The target is pyrimidine/purine nucleoside phosphorylase from Rhodopirellula baltica.

Target sequence: MQVNEYFDGNVTSIAFENGEGRATSGVMLVGDYEFGTSEKELMKIVSGKLEAKLPGEPGFRAYPAGSEFRIDANQKFQVRVIEPTAYLCFYS

Starting antibody Fv, numbered sequentially along each chain: VH: QVQLVQSGAEVKKPGASVKVSCKASGYTLTDSYTNWVRQAPGQGLEWMGEIYDDFGYTYYDEKFQGRVTMTRDTSISTAYMELSRLRSDDTAVYYCARAILEEDYSLAYWGQGTTVTVSS VL: DIQMTQSPSFLSASVGDRVTITCRASQSVSSYLAWYQQKPEKAPKRLIYKASTLQSGVPSRFSGSGSGTEFTLTISSLQPEDFATYYCQQGYVVLLTFGQGTKLEIK

Every structure and binding outcome here is computed, and none is measured by experiment.

What happens when heavy Y52R, heavy Y105W and light V93A are made together? The starting design cannot be placed reliably on the target, so the old contacts are unknown. Predicted binding is far stronger, and this mutant becomes the parent, the design that further mutations build on. Heavy R52, in CDR-H2, forms a salt bridge with target E57 and a hydrogen bond to the backbone of target P55. Heavy W105, in CDR-H3, lies along target E57 through R61, while light A93, in CDR-L3, only grazes target R61 and A62. A complementary charge and a broad ring may anchor this target loop, though the credit cannot be divided.

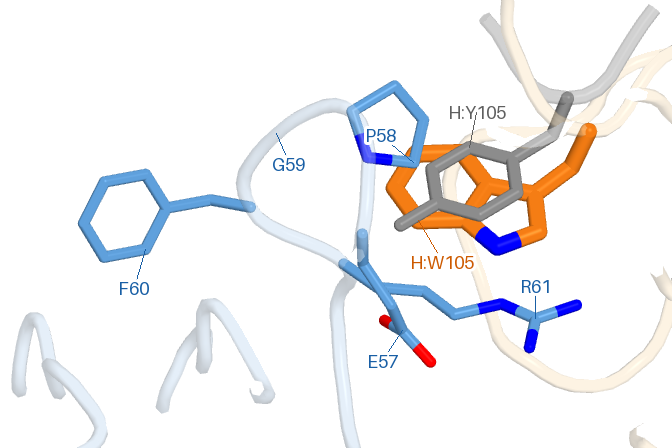
Heavy Y105W is shown with the old side chain in gray, the new one in orange and target E57 through R61 in blue. Only one of the repeated predictions is pictured each time, with dashes for its possible hydrogen bonds; the text goes by what most predictions agree on, which may be fewer bonds.

How does the parent respond to heavy D104I, which replaces a CDR-H3 aspartate that just brushes target P58? The mutant is predicted to bind better and becomes the new parent. Heavy I104 rests against target E57, P58 and R61, and heavy W105 gains a hydrogen bond to the backbone of target F60, although some neighboring packing is lost. Isoleucine probably suits the proline ring and the hydrocarbon stems of the charged side chains, and it also removes a negative charge near target E57.

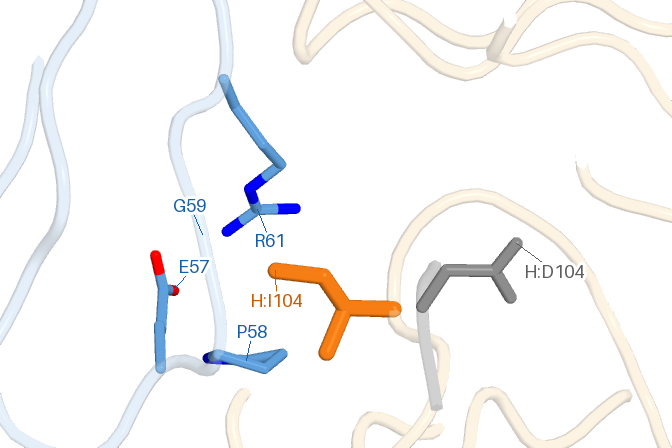
Heavy D104I appears beside target E57, P58, G59 and R61.

What follows from pairing heavy R52F with heavy E102T? The arginine bonds to target P55 and E57, while the CDR-H3 glutamate hardly reaches target P58. Predicted binding is much weaker, so the parent stays. The mutant has no dependable placement from which to read contacts. Losing the arginine's polar bonds is a plausible cause, but this pair does not separate the two mutations.

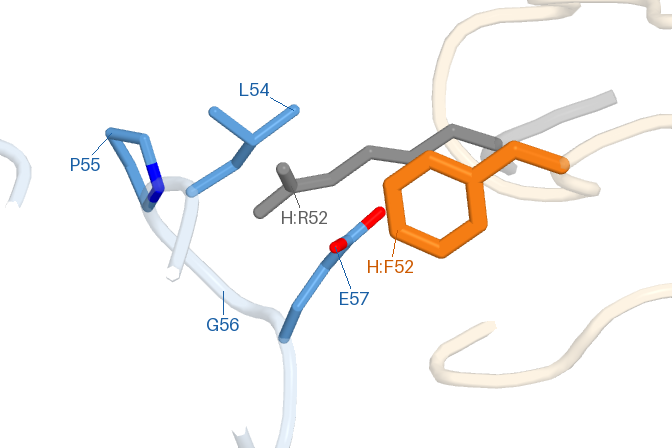
Heavy R52F is drawn with target L54, P55, G56 and E57.

What does removing a hydroxyl through light Y92F do? This CDR-L3 tyrosine hydrogen-bonds to target E51, leans on target E51 and A62, and pairs its backbone with that of target A62. Predicted binding is essentially unchanged, and the tyrosine is kept. Light F92 loses the bond to target E51 but retains the packing and backbone pairing, and also meets target R61. The ring and main chain seem to matter more than the hydroxyl.

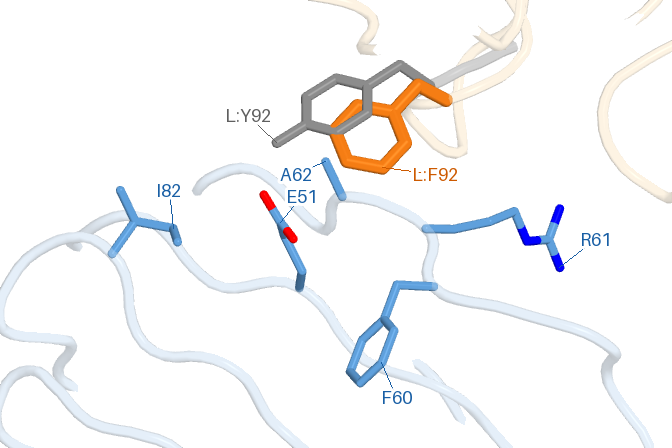
Light Y92F sits among target E51, F60, R61, A62 and I82.

How do heavy F55Y and heavy W105Y fare together? The CDR-H2 phenylalanine lies against target D72, and the tryptophan covers target P58, G59 and R61 while bonding to the backbone of target F60. The pair is computed to be strongly unfavorable and is dropped. Heavy Y55 adds a hydrogen bond to target D72. Heavy Y105 bonds to the backbones of target G59 and F60, but no longer covers target P58 or R61. The added bonds may fail to repay the lost surface of the larger ring.

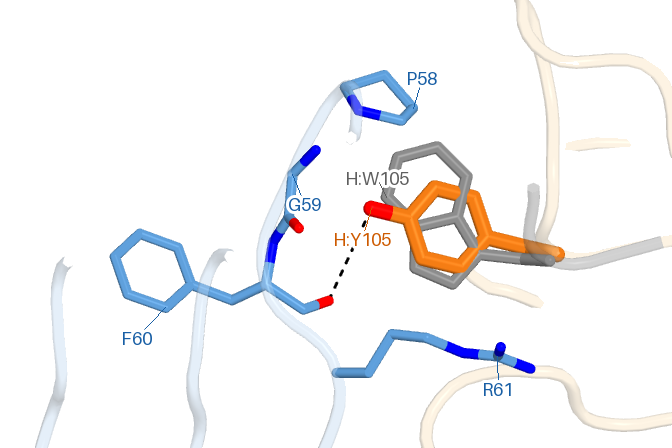
Heavy W105Y is shown against target P58, G59, F60 and R61.

What if heavy R52F, F55Y and I104D are combined? In the parent, the arginine bonds to target P55 and E57, the phenylalanine meets target D72, and the isoleucine contacts target E57, P58 and R61. This mutant is predicted to bind far worse and is set aside. Heavy F52 touches target E57 without a salt bridge, heavy Y55 makes only glancing contacts, and heavy D104 has no steady partner. Heavy W105 also slips off target P58 and G59. The hold on the target loop appears to loosen, despite new bonds from heavy Y59 to the backbones of target E68 and F69.

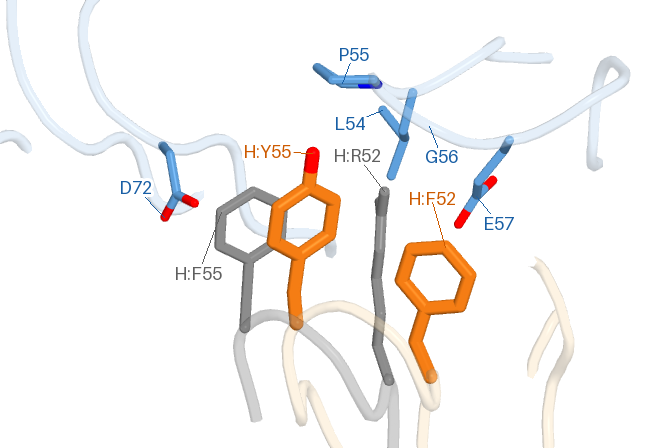
Heavy R52F and F55Y appear with target L54 through E57 and D72.

What does heavy R52F do alone, exchanging the arginine that bonds to target P55 and E57 for a neutral ring? Predicted binding is far weaker, and the parent keeps its arginine. No trustworthy arrangement of the complex emerges. This mutation is enough by itself to cause a large loss, probably because phenylalanine offers neither a positive charge nor a side-chain hydrogen bond donor.

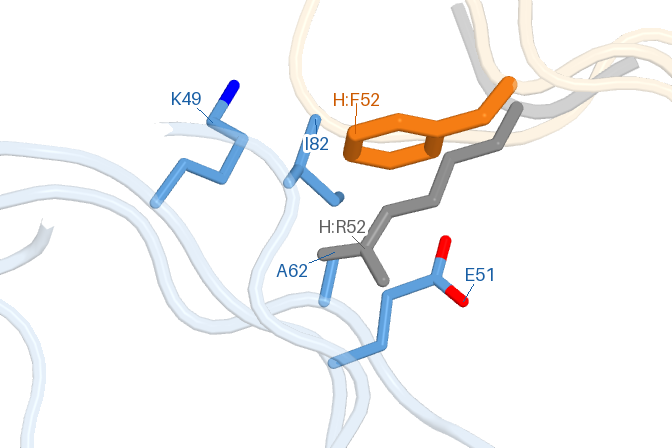
Heavy R52F is shown with the old binder laid onto the new pose, near target K49, E51, A62 and I82.

How do light G91E and light V94H play out in CDR-L3? The glycine skims target R61, while the valine nestles against target R61 and Y63 and shares a backbone hydrogen bond with target A62. The mutant is predicted to bind much worse, so neither mutation is kept. Light H94 preserves the valine's contacts, and light E91 finds no lasting partner. Meanwhile heavy I104 loses its packing against target E57, P58 and R61, which suggests that the larger light-chain residues disturb the neighboring CDR-H3.

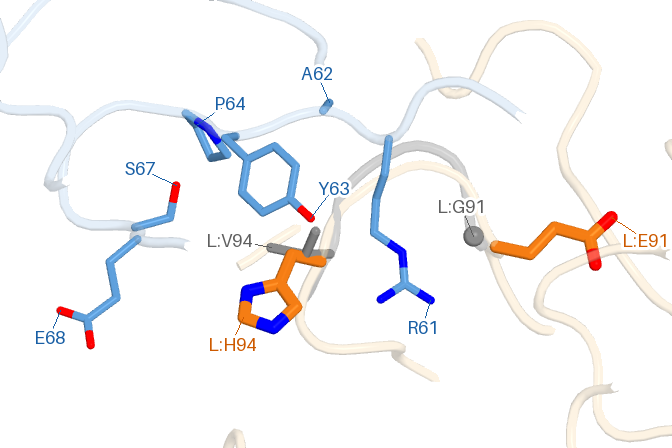
Light V94H and G91E are drawn with target R61 through P64, S67 and E68.

What comes of heavy R52F and I104D together with heavy A99I? The arginine and isoleucine engage the target loop around E57, whereas the CDR-H3 alanine has no regular target contact. The combination is computed to be highly unfavorable, and the parent stands. Heavy F52 and I99 make no stable contact, and heavy D104 only grazes target P58. The antibody shifts, separating heavy Y33 from target E57 and heavy F55 from target D72. Losing the arginine could account for the outcome, so little can be inferred about heavy A99I.

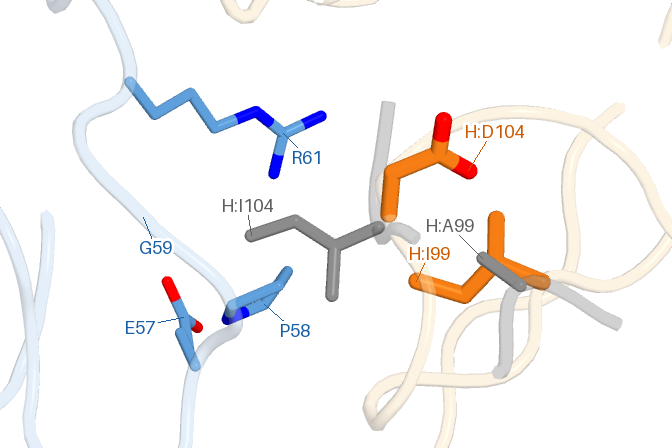
Heavy I104D and A99I appear with target E57, P58, G59 and R61.

Where do heavy F55Y, heavy I104D and light Y92F lead? The old residues rest, respectively, on target D72, on target E57, P58 and R61, and on target E51 and A62. Predicted binding is weaker, and the mutant is discarded. Heavy Y55 and D104 scarcely reach the target, light F92 lacks the bond to target E51, and heavy W105 loses its bond to target F60. Since light Y92F was neutral alone and heavy D104I helped alone, the return to aspartate is the likeliest cause.

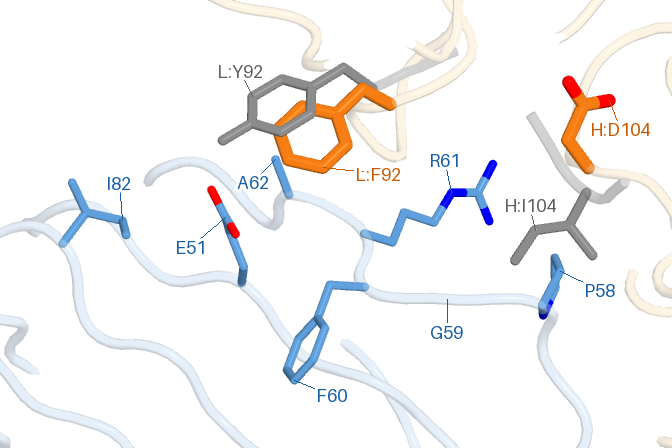
Light Y92F and heavy I104D are shown with target E51, P58 through A62, and I82.

What is the effect of redistributing aromatic rings through heavy W105F, light G91W and light V94F? The tryptophan spans target P58 through R61, the glycine brushes target R61, and the valine contacts target R61 through Y63. The mutant is predicted to bind far worse and goes no further. Its position on the target is too uncertain for contacts to explain why. A smaller heavy-chain ring and crowding in CDR-L3 are both possible reasons.

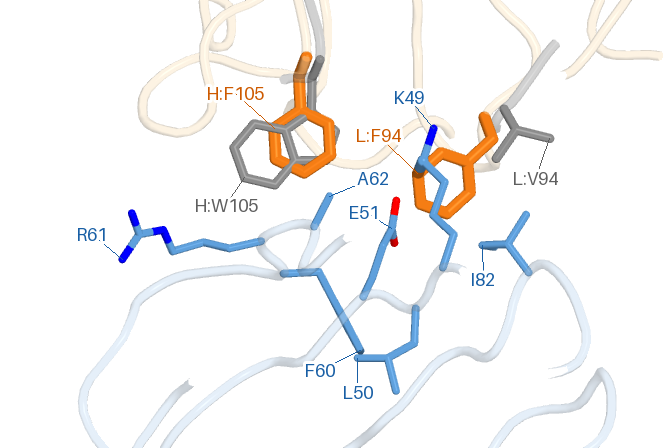
Light V94F and heavy W105F appear with the old binder laid onto the new pose, near target K49 through E51 and F60 through A62.

What happens if heavy R52Y, I104D and W105Y restore the starting heavy chain? The outgoing residues together cover much of the target stretch from P55 to R61. Predicted binding is much weaker, so the parent remains. The antibody moves, with heavy Y52 lying along target G56 through P58 and bonding to the backbone of target G56. Heavy D104 has no consistent contact, and heavy Y105 meets only target R61. The new contacts apparently cannot replace the salt bridge and the broad CDR-H3 packing.

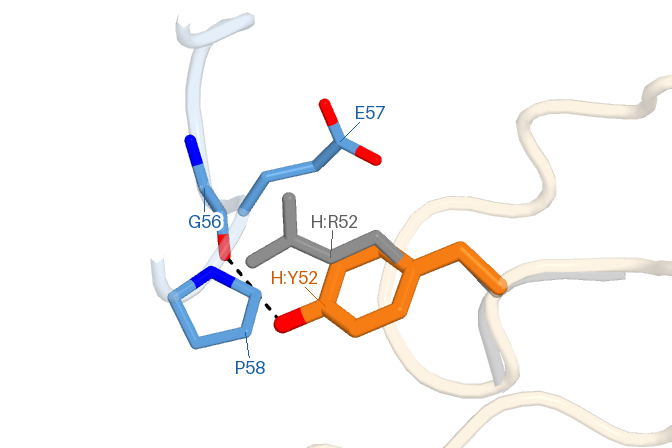
Heavy R52Y is shown with the old binder laid onto the new pose, beside target G56, E57 and P58.

And how does heavy R52Y behave on its own, putting a hydroxyl-bearing ring where arginine bonds to target P55 and E57? It is computed to be strongly unfavorable and is not adopted. The complex has no reliable modelled arrangement. With both tyrosine and phenylalanine falling short here, the position seems to depend on arginine's charge, its flexible reach or both.

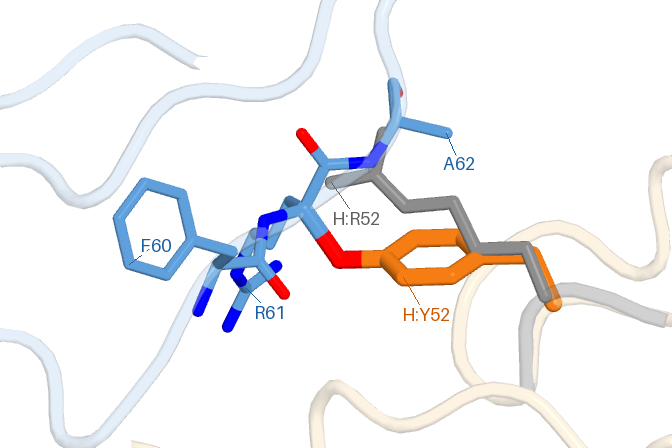
Heavy R52Y is drawn with the old binder laid onto the new pose, near target F60, R61 and A62.

What about heavy F55Y paired with light A93V? The phenylalanine lies against target D72, and the alanine makes faint contact with target A62. Predicted binding is slightly stronger, and this mutant becomes the parent. Heavy Y55 stays against target D72, while light V93, the starting residue restored, reaches target P64. A little extra nonpolar contact with that proline may explain the small gain, but neither mutation is tested alone.

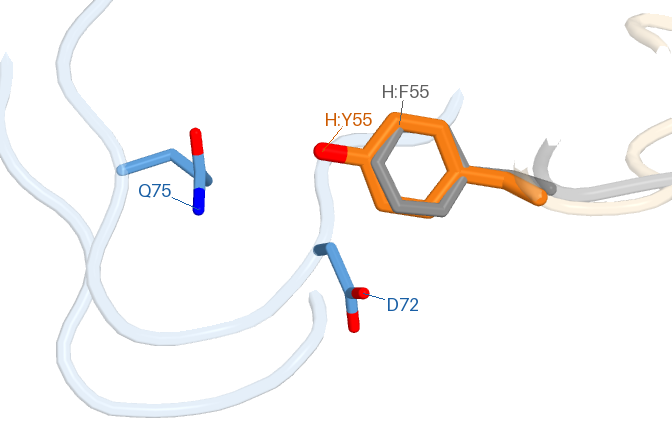
Heavy F55Y appears next to target D72 and Q75.

How does this parent take light G91E with light V94Y? The glycine lightly touches target R61, and the valine sits against target R61 and Y63 with a backbone bond to target A62. The mutant is predicted to bind far worse, and both mutations are dropped. Light Y94 extends to target S67 but loses the backbone bond, and light E91 has no steady contact. Heavy I104 comes away from target E57 and P58. Both mutants carrying light G91E disturb that isoleucine, hinting that glutamate fits poorly here, although both also change light V94.

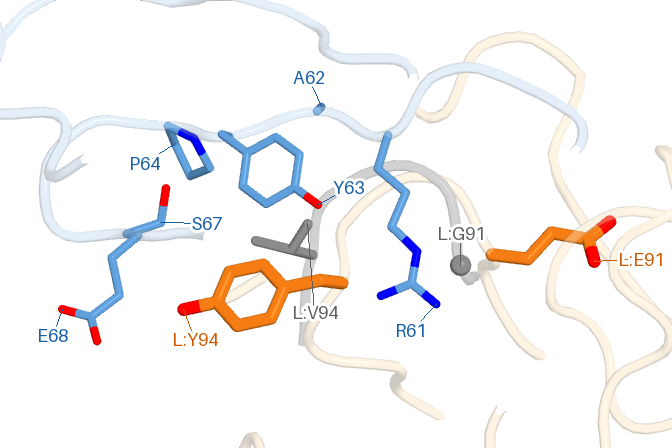
Light V94Y and G91E are shown with target R61 through P64, S67 and E68.

What does heavy Y57D do, placing an acid where a CDR-H2 tyrosine rests against target R70? Predicted binding is weaker, so the tyrosine stays. Heavy D57 keeps contact with target R70 and forms a salt bridge with it, and heavy Y55 gains a hydrogen bond to target D72. These contacts do not explain the loss. Perhaps the bridge fails to repay the cost of stripping water from aspartate and giving up the ring.

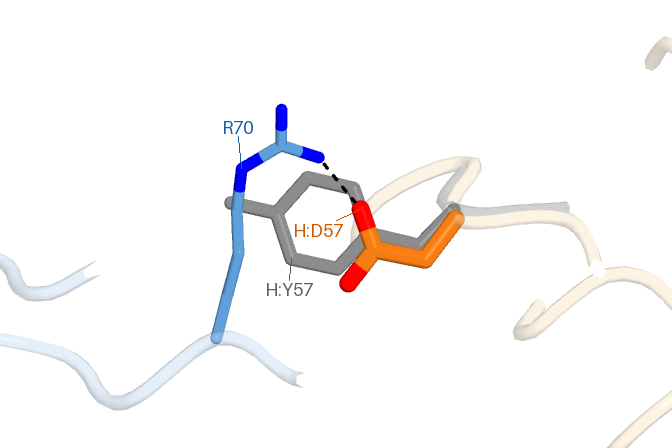
Heavy Y57D is shown with the old binder laid onto the new pose, beside target R70.

The best design overall carries heavy Y52R, F55Y, D104I and Y105W, with the light chain back at its starting sequence. It is predicted to bind far better than the start, and its modelled interface is moderately confident.

Final sequence: VH: QVQLVQSGAEVKKPGASVKVSCKASGYTLTDSYTNWVRQAPGQGLEWMGEIRDDYGYTYYDEKFQGRVTMTRDTSISTAYMELSRLRSDDTAVYYCARAILEEIWSLAYWGQGTTVTVSS VL: DIQMTQSPSFLSASVGDRVTITCRASQSVSSYLAWYQQKPEKAPKRLIYKASTLQSGVPSRFSGSGSGTEFTLTISSLQPEDFATYYCQQGYVVLLTFGQGTKLEIK

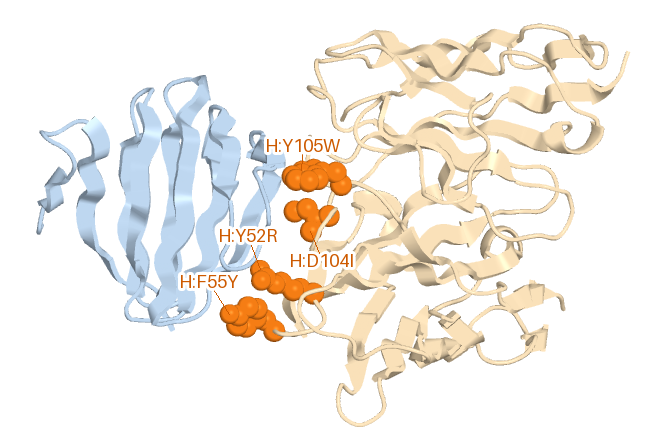
The whole final complex shows the target in pale blue and the binder in pale orange, with side chains that differ from the start as orange spheres.

The predictions favor a binder that holds the target stretch from P55 to R61 with both polar bonds and nonpolar surface. The clearest preferences are arginine at heavy 52 and hydrophobic isoleucine at heavy 104. The arginine bonds to the backbone of target P55, though its earlier salt bridge is not evident in the final model. Tryptophan at heavy 105 also appears favored, on evidence from combined mutations. Around them, heavy Y33 hydrogen-bonds to target E57 and heavy E50 forms a salt bridge with target R61.

On the neighboring strands, the favored design sets heavy Y55, Y57 and Y59 against target D72, R70 and F69, respectively. Light 92 accepts tyrosine or phenylalanine, light V93 meets target P64, and light Y92 and V94 pair their backbones with target A62. The predictions argue against phenylalanine or tyrosine at heavy 52 and aspartate at heavy 57 or 104, and less directly against shrinking heavy W105 or enlarging light G91 and V94 together. On this surface, an added hydrogen bond or salt bridge does not by itself mean stronger predicted binding.